User: The target is a tetratricopeptide repeat protein from Micromonospora, possibly just one domain of it: MAAPPPGSPLRAELGQATTALRQFRQVLTHVRAASPTALELRRNISMVLLSEGEAAEAVDELRPLHDDLCVVYAPQHDETQEVAEVLARLRLTH

The starting design is an 85-residue minibinder: MPFFNLPREERQKIILYMLARSARRLIREKREENEEEEEEEIEELEEEIEEMLEELKEEIDISEETEEAIIEELANTLIQFAAAA

What is the site like?

Expert: It is mostly helical. The binder's first two helices cover target Phe24, Val27, His30 and Leu41, while its third meets target Met47, Leu50 and Val86. All structures and outcomes here come from computation, not measurement. Changes always name binder residues, and each variant is compared with the template, the best design so far.

User: Would p.Arg25Asn/p.Glu29Leu/p.Lys30Ser/p.Ala85Thr be a stronger or a weaker candidate for binding?

Expert: Weaker, by prediction, with no reliable pose. In the template's first helix, Arg25 forms a salt bridge with target Glu40, Glu29 hydrogen-bonds to target Thr37, and Lys30 to the backbone of target His30. Shorter or nonpolar replacements plausibly lose these links. Thr85 also adds bulk at the tail, beside target Leu50.

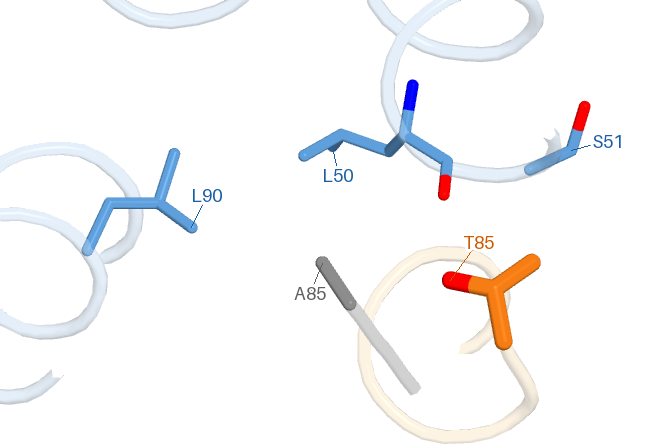
The p.Ala85Thr change, overlaid on the template's pose near target Leu50, Ser51 and Leu90, with the old side chain gray, the new orange and target residues blue. In every panel, a dashed line is a polar contact in that particular model; the text follows the consensus of the predictions, so the two can differ.

User: True or false: p.Gln12Met/p.Glu41Met changes binding very little.

Expert: False; predicted binding deteriorates sharply. Gln12 in the first helix hydrogen-bonds to target Glu52, and Glu41 in the second to target Gln26 while resting against target His30. Methionine is a poor substitute for either bond, though the variant's placement is too uncertain to confirm that explanation.

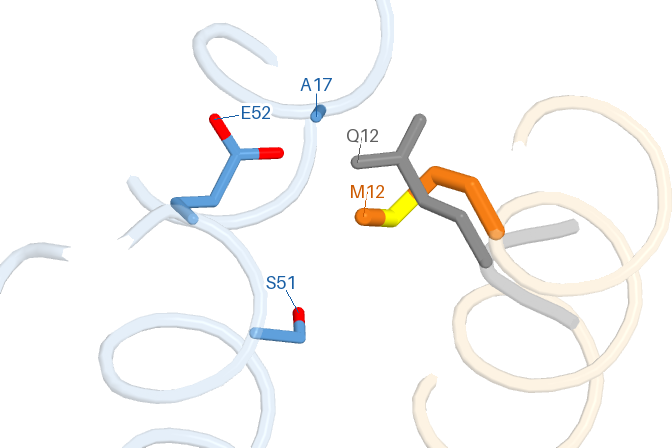
The p.Gln12Met change near target Ala17, Ser51 and Glu52.

User: Any binding penalty from p.Arg25Lys/p.Glu41Tyr?

Expert: Yes, a predicted penalty, and no dependable pose. Lysine keeps the positive charge facing target Glu40 but offers fewer hydrogen bonds than arginine. Tyrosine puts a bulky neutral ring where an acid meets target Gln26 and His30. Either could be responsible.

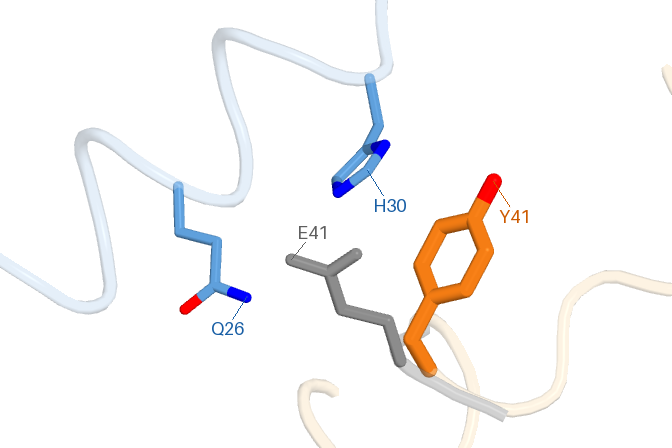
The p.Glu41Tyr change beside target Gln26 and His30.

User: Say whether p.Glu29Val/p.Glu41Gln/p.Met52Ser/p.Leu74Phe raises binding.

Expert: It doesn't; it is predicted to lower it greatly, leaving the arrangement unresolved. Valine cannot keep Glu29's bond to target Thr37, and Gln41 removes a charge. Serine probably cannot cover target Ala20 and Phe24 as the second helix's Met52 does, while Phe74 enlarges a third-helix residue touching target Met47.

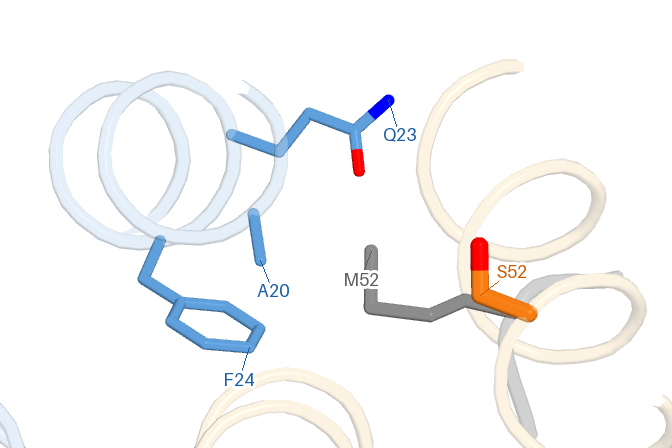
The p.Met52Ser change, overlaid on the template's pose near target Ala20, Gln23 and Phe24.

User: Is p.Arg8Trp/p.Leu26Glu/p.Lys30Asn/p.Thr77Ile a stronger or a weaker candidate?

Expert: Much weaker, the prediction suggests, with no trustworthy pose. Leu26, in the first helix, lies against target Val27, Val31, Thr37 and Ala38, a largely nonpolar patch likely to disfavor a charge. Asn30 may fall short of target His30. The original Arg8 and Thr77 only graze the target.

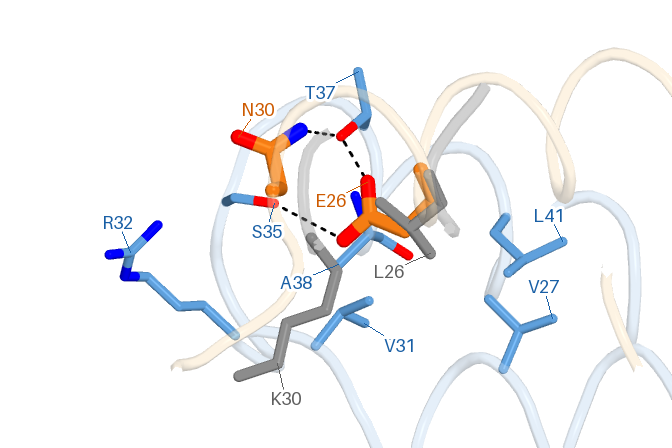
The p.Leu26Glu/p.Lys30Asn changes near target Val27, Val31, Thr37 and Ala38.

User: True or false: p.Glu39Asp/p.Ala82Glu makes little difference to binding.

Expert: False; modelled binding improves, and this becomes the template. In the third helix, binder Glu82 trades alanine's packing on target Val86 and Leu90 for a backbone hydrogen bond with target Arg89, whose positive charge may suit a nearby acid. The shorter loop residue Asp39 loses the bond to target His30. Some contacts elsewhere also disappear, so the contacts explain the gain poorly.

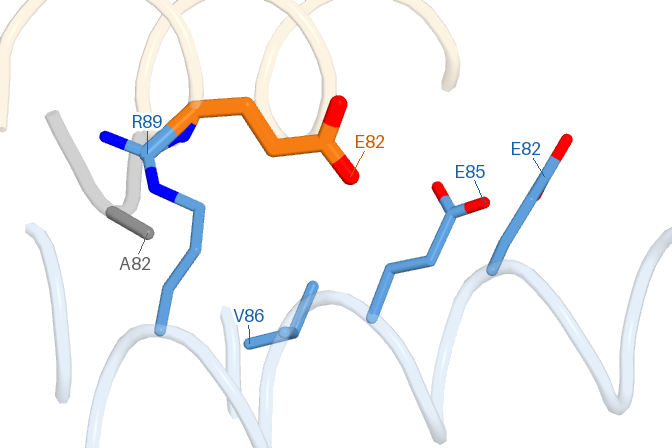
The p.Ala82Glu change near target Glu85, Val86 and Arg89, with the old binder overlaid on the new pose.

User: Does p.Arg8Lys/p.Leu16Asp/p.Leu45Ser/p.Phe81Tyr carry a binding penalty?

Expert: Yes, a large predicted one, without a credible pose. Leu16 touches target Ala17, Leu45 covers target Gln26 and Val27, and Phe81 meets target Leu50 and Leu90. Adding polarity to these contacts, one on each helix, probably costs more than the conservative swap at peripheral position 8.

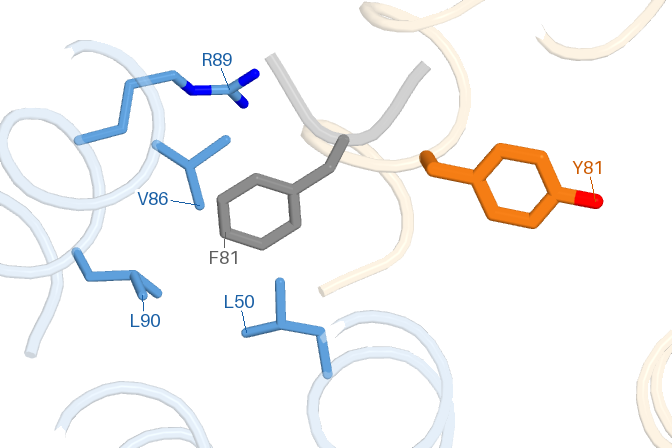
The p.Phe81Tyr change, overlaid on the template's pose near target Leu50, Val86 and Leu90.

User: Say whether p.Ile42Leu/p.Ala75Asp raises binding.

Expert: It doesn't; computed binding is flat, so the template stays. In the second helix, Leu42 rests on target His30 just as the similarly sized isoleucine does. In the third, Asp75 only brushes target Arg43, where alanine has no stable contact.

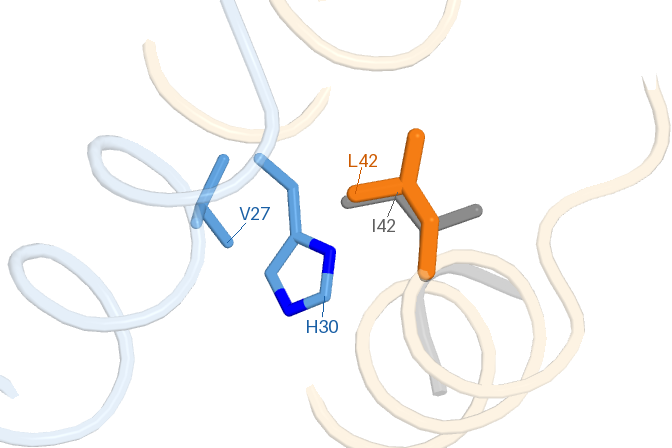
The p.Ile42Leu change beside target Val27 and His30.

User: Would p.Lys30Phe/p.Glu82Ala make a stronger or a weaker candidate?

Expert: Weaker, it seems from the prediction. Phe30 keeps contact with target Val31 but loses lysine's packing and hydrogen bond at target His30. Ala82 returns to target Val86 and Leu90, giving up the bond to target Arg89. Binder Glu33's salt bridge with target Arg32 also goes, and extra first-helix packing apparently fails to compensate.

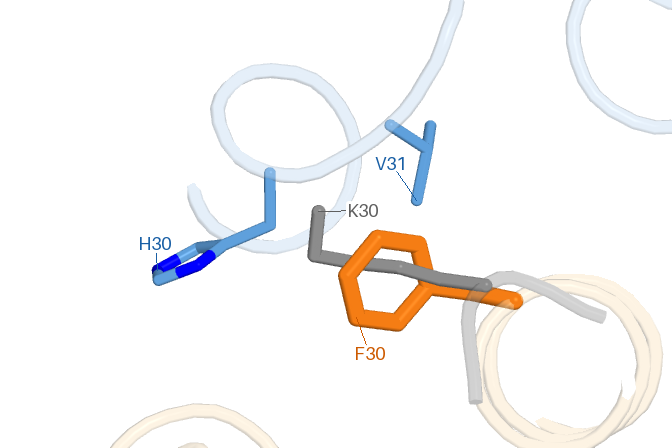
The p.Lys30Phe change beside target His30 and Val31.

User: True or false: p.Leu19Asn/p.Glu82Gly barely alters binding.

Expert: False; predicted binding deteriorates. Leu19, midway along the first helix, sits among target Phe24, Leu41, Asn44 and Ile45. Asparagine retains most of that contact and adds hydrogen bonds to the target backbone, but burying its amide may be costly. Gly82 loses the bond to target Arg89 and may loosen its helix.

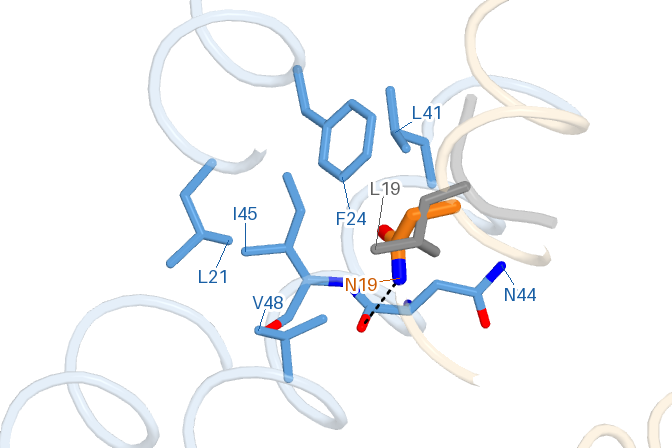
The p.Leu19Asn change among target Phe24, Leu41, Asn44 and Ile45.

User: Any binding penalty from p.Leu26Ala/p.Lys30Tyr/p.Asp39Glu/p.Glu82Ala?

Expert: Yes, a penalty is predicted. Ala26 keeps target Thr37 but loses target Val31 and Ala38. Tyr30 lies against target His30 and Val31 without lysine's hydrogen bond, Glu39 finds no lasting partner, and Ala82 exchanges target Arg89 for Leu90. Binder Ser22 gains a bond to target Asn44, apparently too little to offset the losses.

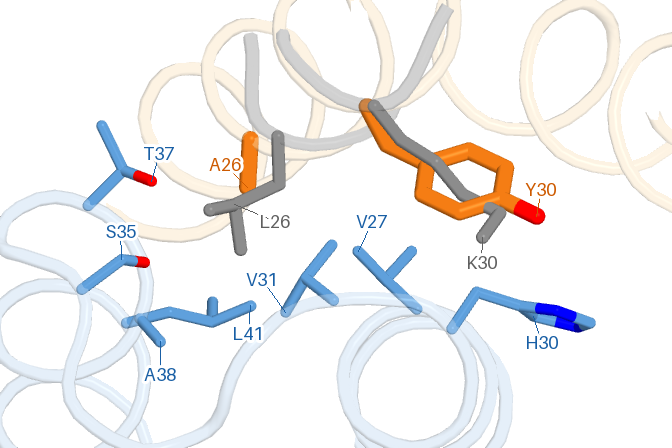
The p.Leu26Ala/p.Lys30Tyr changes near target His30, Val31, Thr37 and Ala38.

User: Say whether p.Arg8Glu/p.Leu19Lys/p.Glu41Gln/p.Phe81Leu raises binding.

Expert: It doesn't; expected binding falls steeply, and the pose is uncertain. Lys19 would put a charge into the mostly nonpolar patch at target Phe24, and Glu8 an acid near target Glu52. Gln41 neutralizes a residue now bonded to target His30, while Leu81 offers less surface to target Leu50 and Leu90.

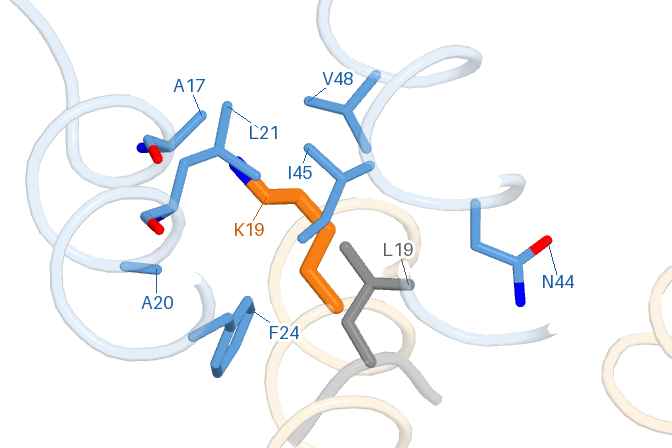
The p.Leu19Lys change, overlaid on the template's pose near target Phe24, Asn44 and Ile45.

User: Is p.Ala20Ile/p.Glu82Ile a stronger or a weaker candidate?

Expert: Far weaker, as modelled, with no convincing placement. The first helix's Ala20 sits against target Phe24, where a branched side chain may not fit. Isoleucine at binder position 82 removes the acid near target Arg89. Their effects cannot be separated.

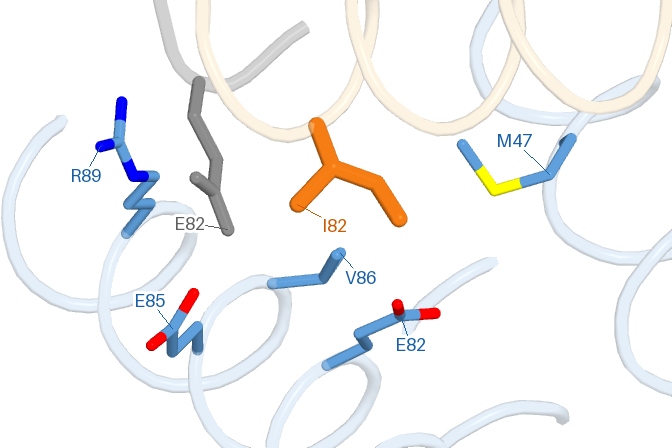
The p.Glu82Ile change near target Glu85, Val86 and Arg89.

User: True or false: p.Leu19Ala/p.Ile42Leu/p.Glu48Gln/p.Leu78Phe changes binding very little.

Expert: False; predicted binding improves, and all four changes enter the template. In the third helix, Phe78 keeps leucine's contacts with target Met47 and Val86 and also reaches target Arg43 and Leu62. Ala19 retains target Phe24 and Asn44 but releases Leu41 and Ile45, perhaps letting the helix settle differently, since binder Ile15 and Leu16 gain contacts. In the second helix, Gln48 keeps the bond to target Gln23 and adds packing, while Leu42 stays on target His30. No single change can take the credit.

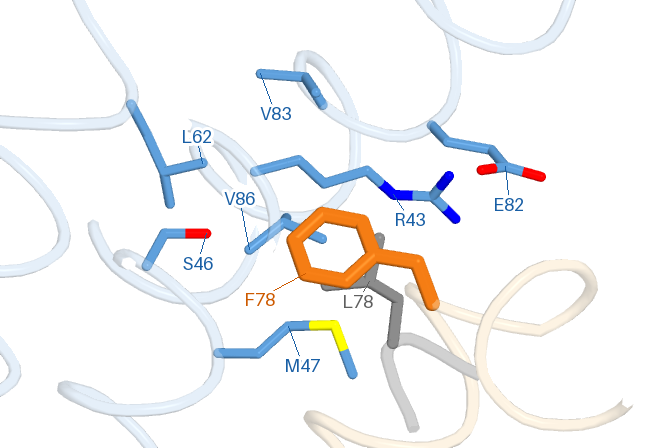
The p.Leu78Phe change among target Arg43, Met47, Leu62 and Val86.

User: Is there a binding penalty from p.Gln12Lys/p.Ala19Leu/p.Met52Ile/p.Phe78Trp?

Expert: Yes, according to the prediction. Lys12 swaps a bond to target Ser51's backbone for a salt bridge with target Glu52, and Trp78 touches the same residues as phenylalanine. Ile52 loses target Phe24. Leu19 regains target Leu41 and Ile45, but binder Ile15 and Leu16 lose their recent gains, consistent with a small residue at 19 helping its neighbors pack.

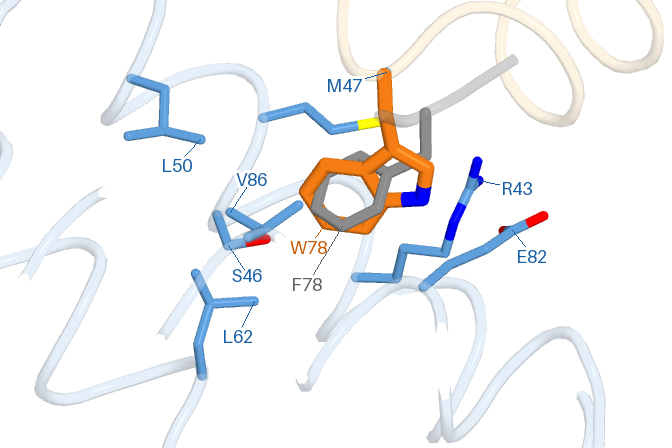
The p.Phe78Trp change among target Arg43, Met47, Leu62 and Val86.

User: Say whether p.Glu9Ser/p.Ile79Val raises binding.

Expert: It doesn't; predicted binding is flat, and neither change is kept. Position 9 has no persistent target contact either way. In the third helix, the smaller Val79 shifts its packing from target Glu85 and Arg89 to target Glu82, preserving the backbone bond with target Arg89.

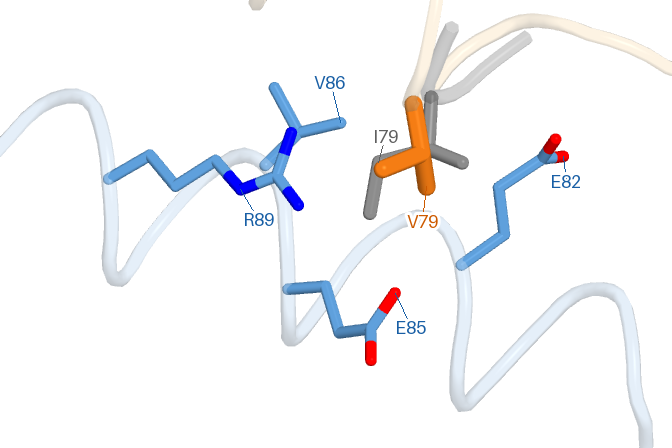
The p.Ile79Val change near target Glu82, Glu85, Val86 and Arg89.

User: Would p.Gln12Leu/p.Gln48Glu/p.Asn76Gln/p.Phe78Leu be a stronger or a weaker candidate?

Expert: Neither; it is predicted to be about equivalent, and the template stands. Leu12 replaces the bond to target Ser51 with packing on target Glu52, Glu48 still bonds to target Gln23, and Gln76 remains peripheral. Leu78 keeps only target Met47, so the ring's wider reach seems dispensable in this combination.

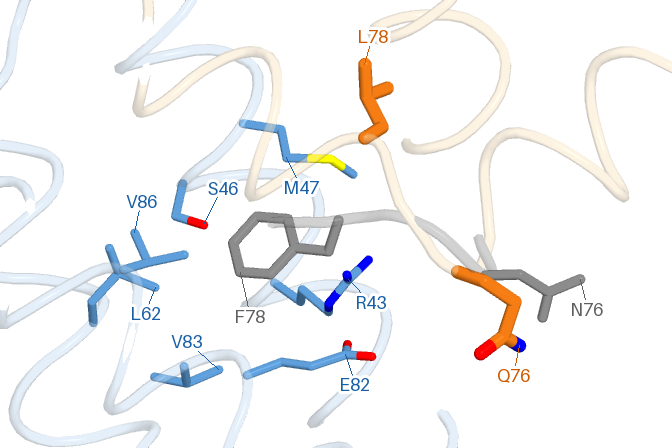
The p.Phe78Leu/p.Asn76Gln changes near target Arg43, Met47, Leu62 and Val86.

User: True or false: p.Leu26Ala/p.Lys30Phe/p.Ile79Val/p.Glu82Ala has little effect on binding.

Expert: False; computed binding improves, making this the template. Lys30 now touches only target Val31, so phenylalanine preserves that contact without sacrificing a hydrogen bond. Val79 contacts target Glu82, Glu85, Val86 and Arg89 but loses its backbone bond. Ala82 exchanges a salt bridge with target Arg89 for packing on target Val86, and binder Ala85 gains target Leu50. Ala26 keeps only target Thr37. The contacts don't fully explain the gain. Each change appears earlier in a variant that fails to improve, suggesting that context matters.

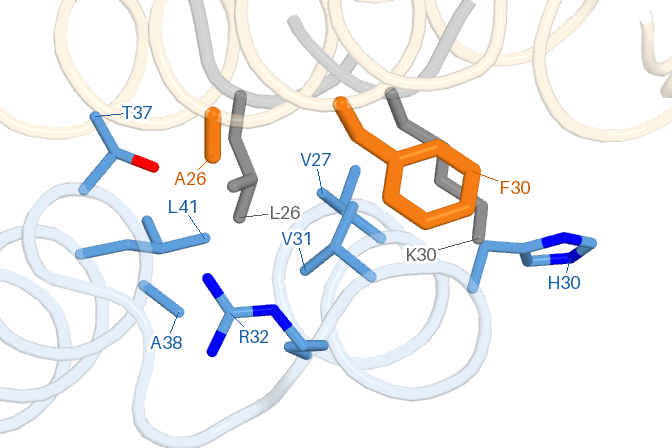
The p.Leu26Ala/p.Lys30Phe changes near target Val27, Val31, Thr37 and Leu41.

User: Which design is best overall?

Expert: That last variant, whose interface is confidently modelled and whose predicted binding far exceeds the starting design's: MPFFNLPREERQKIILYMAARSARRAIREFREENEEEEDEELEELEEQIEEMLEELKEEIDISEETEEAIIEELANTFVQFAAAA

It carries p.Leu19Ala/p.Leu26Ala/p.Lys30Phe/p.Glu39Asp/p.Ile42Leu/p.Glu48Gln/p.Leu78Phe/p.Ile79Val, with position 82 back to alanine.

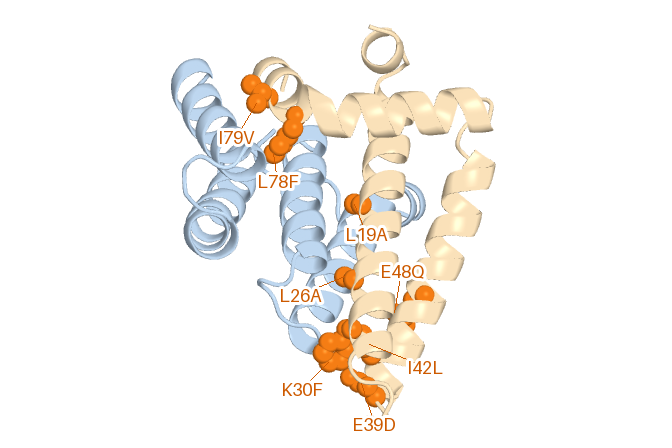
The final complex, with the target pale blue, the binder pale orange and side chains that differ from the start as orange spheres.

User: What does this target want from a binder?

Expert: The predictions favor nonpolar packing from all three helices, though every variant combines changes, so individual preferences are inferences. Around target Phe24, they favor small alanines at binder positions 19, 20 and 23, with the longer Met52 alongside. Binder Ile15, Leu16 and Leu45 supply hydrophobic cover for target Val48, Ala17 and Val27 respectively. Around target Met47, Leu50 and Val86, they favor binder Leu74, Phe81 and phenylalanine or leucine at 78.

Polar partners complete the interface: binder Arg25 for target Glu40, binder Glu29 for target Thr37, binder Glu41 for target His30, and glutamine or glutamate at 48 for target Gln23. The best choices at binder positions 26, 30 and 82 appear to depend on the rest of the design.

The predictions argue against charged or polar residues at binder positions 16, 19, 26 and 45, extra bulk at 20, and replacing Glu41, since every variant that does so fares worse.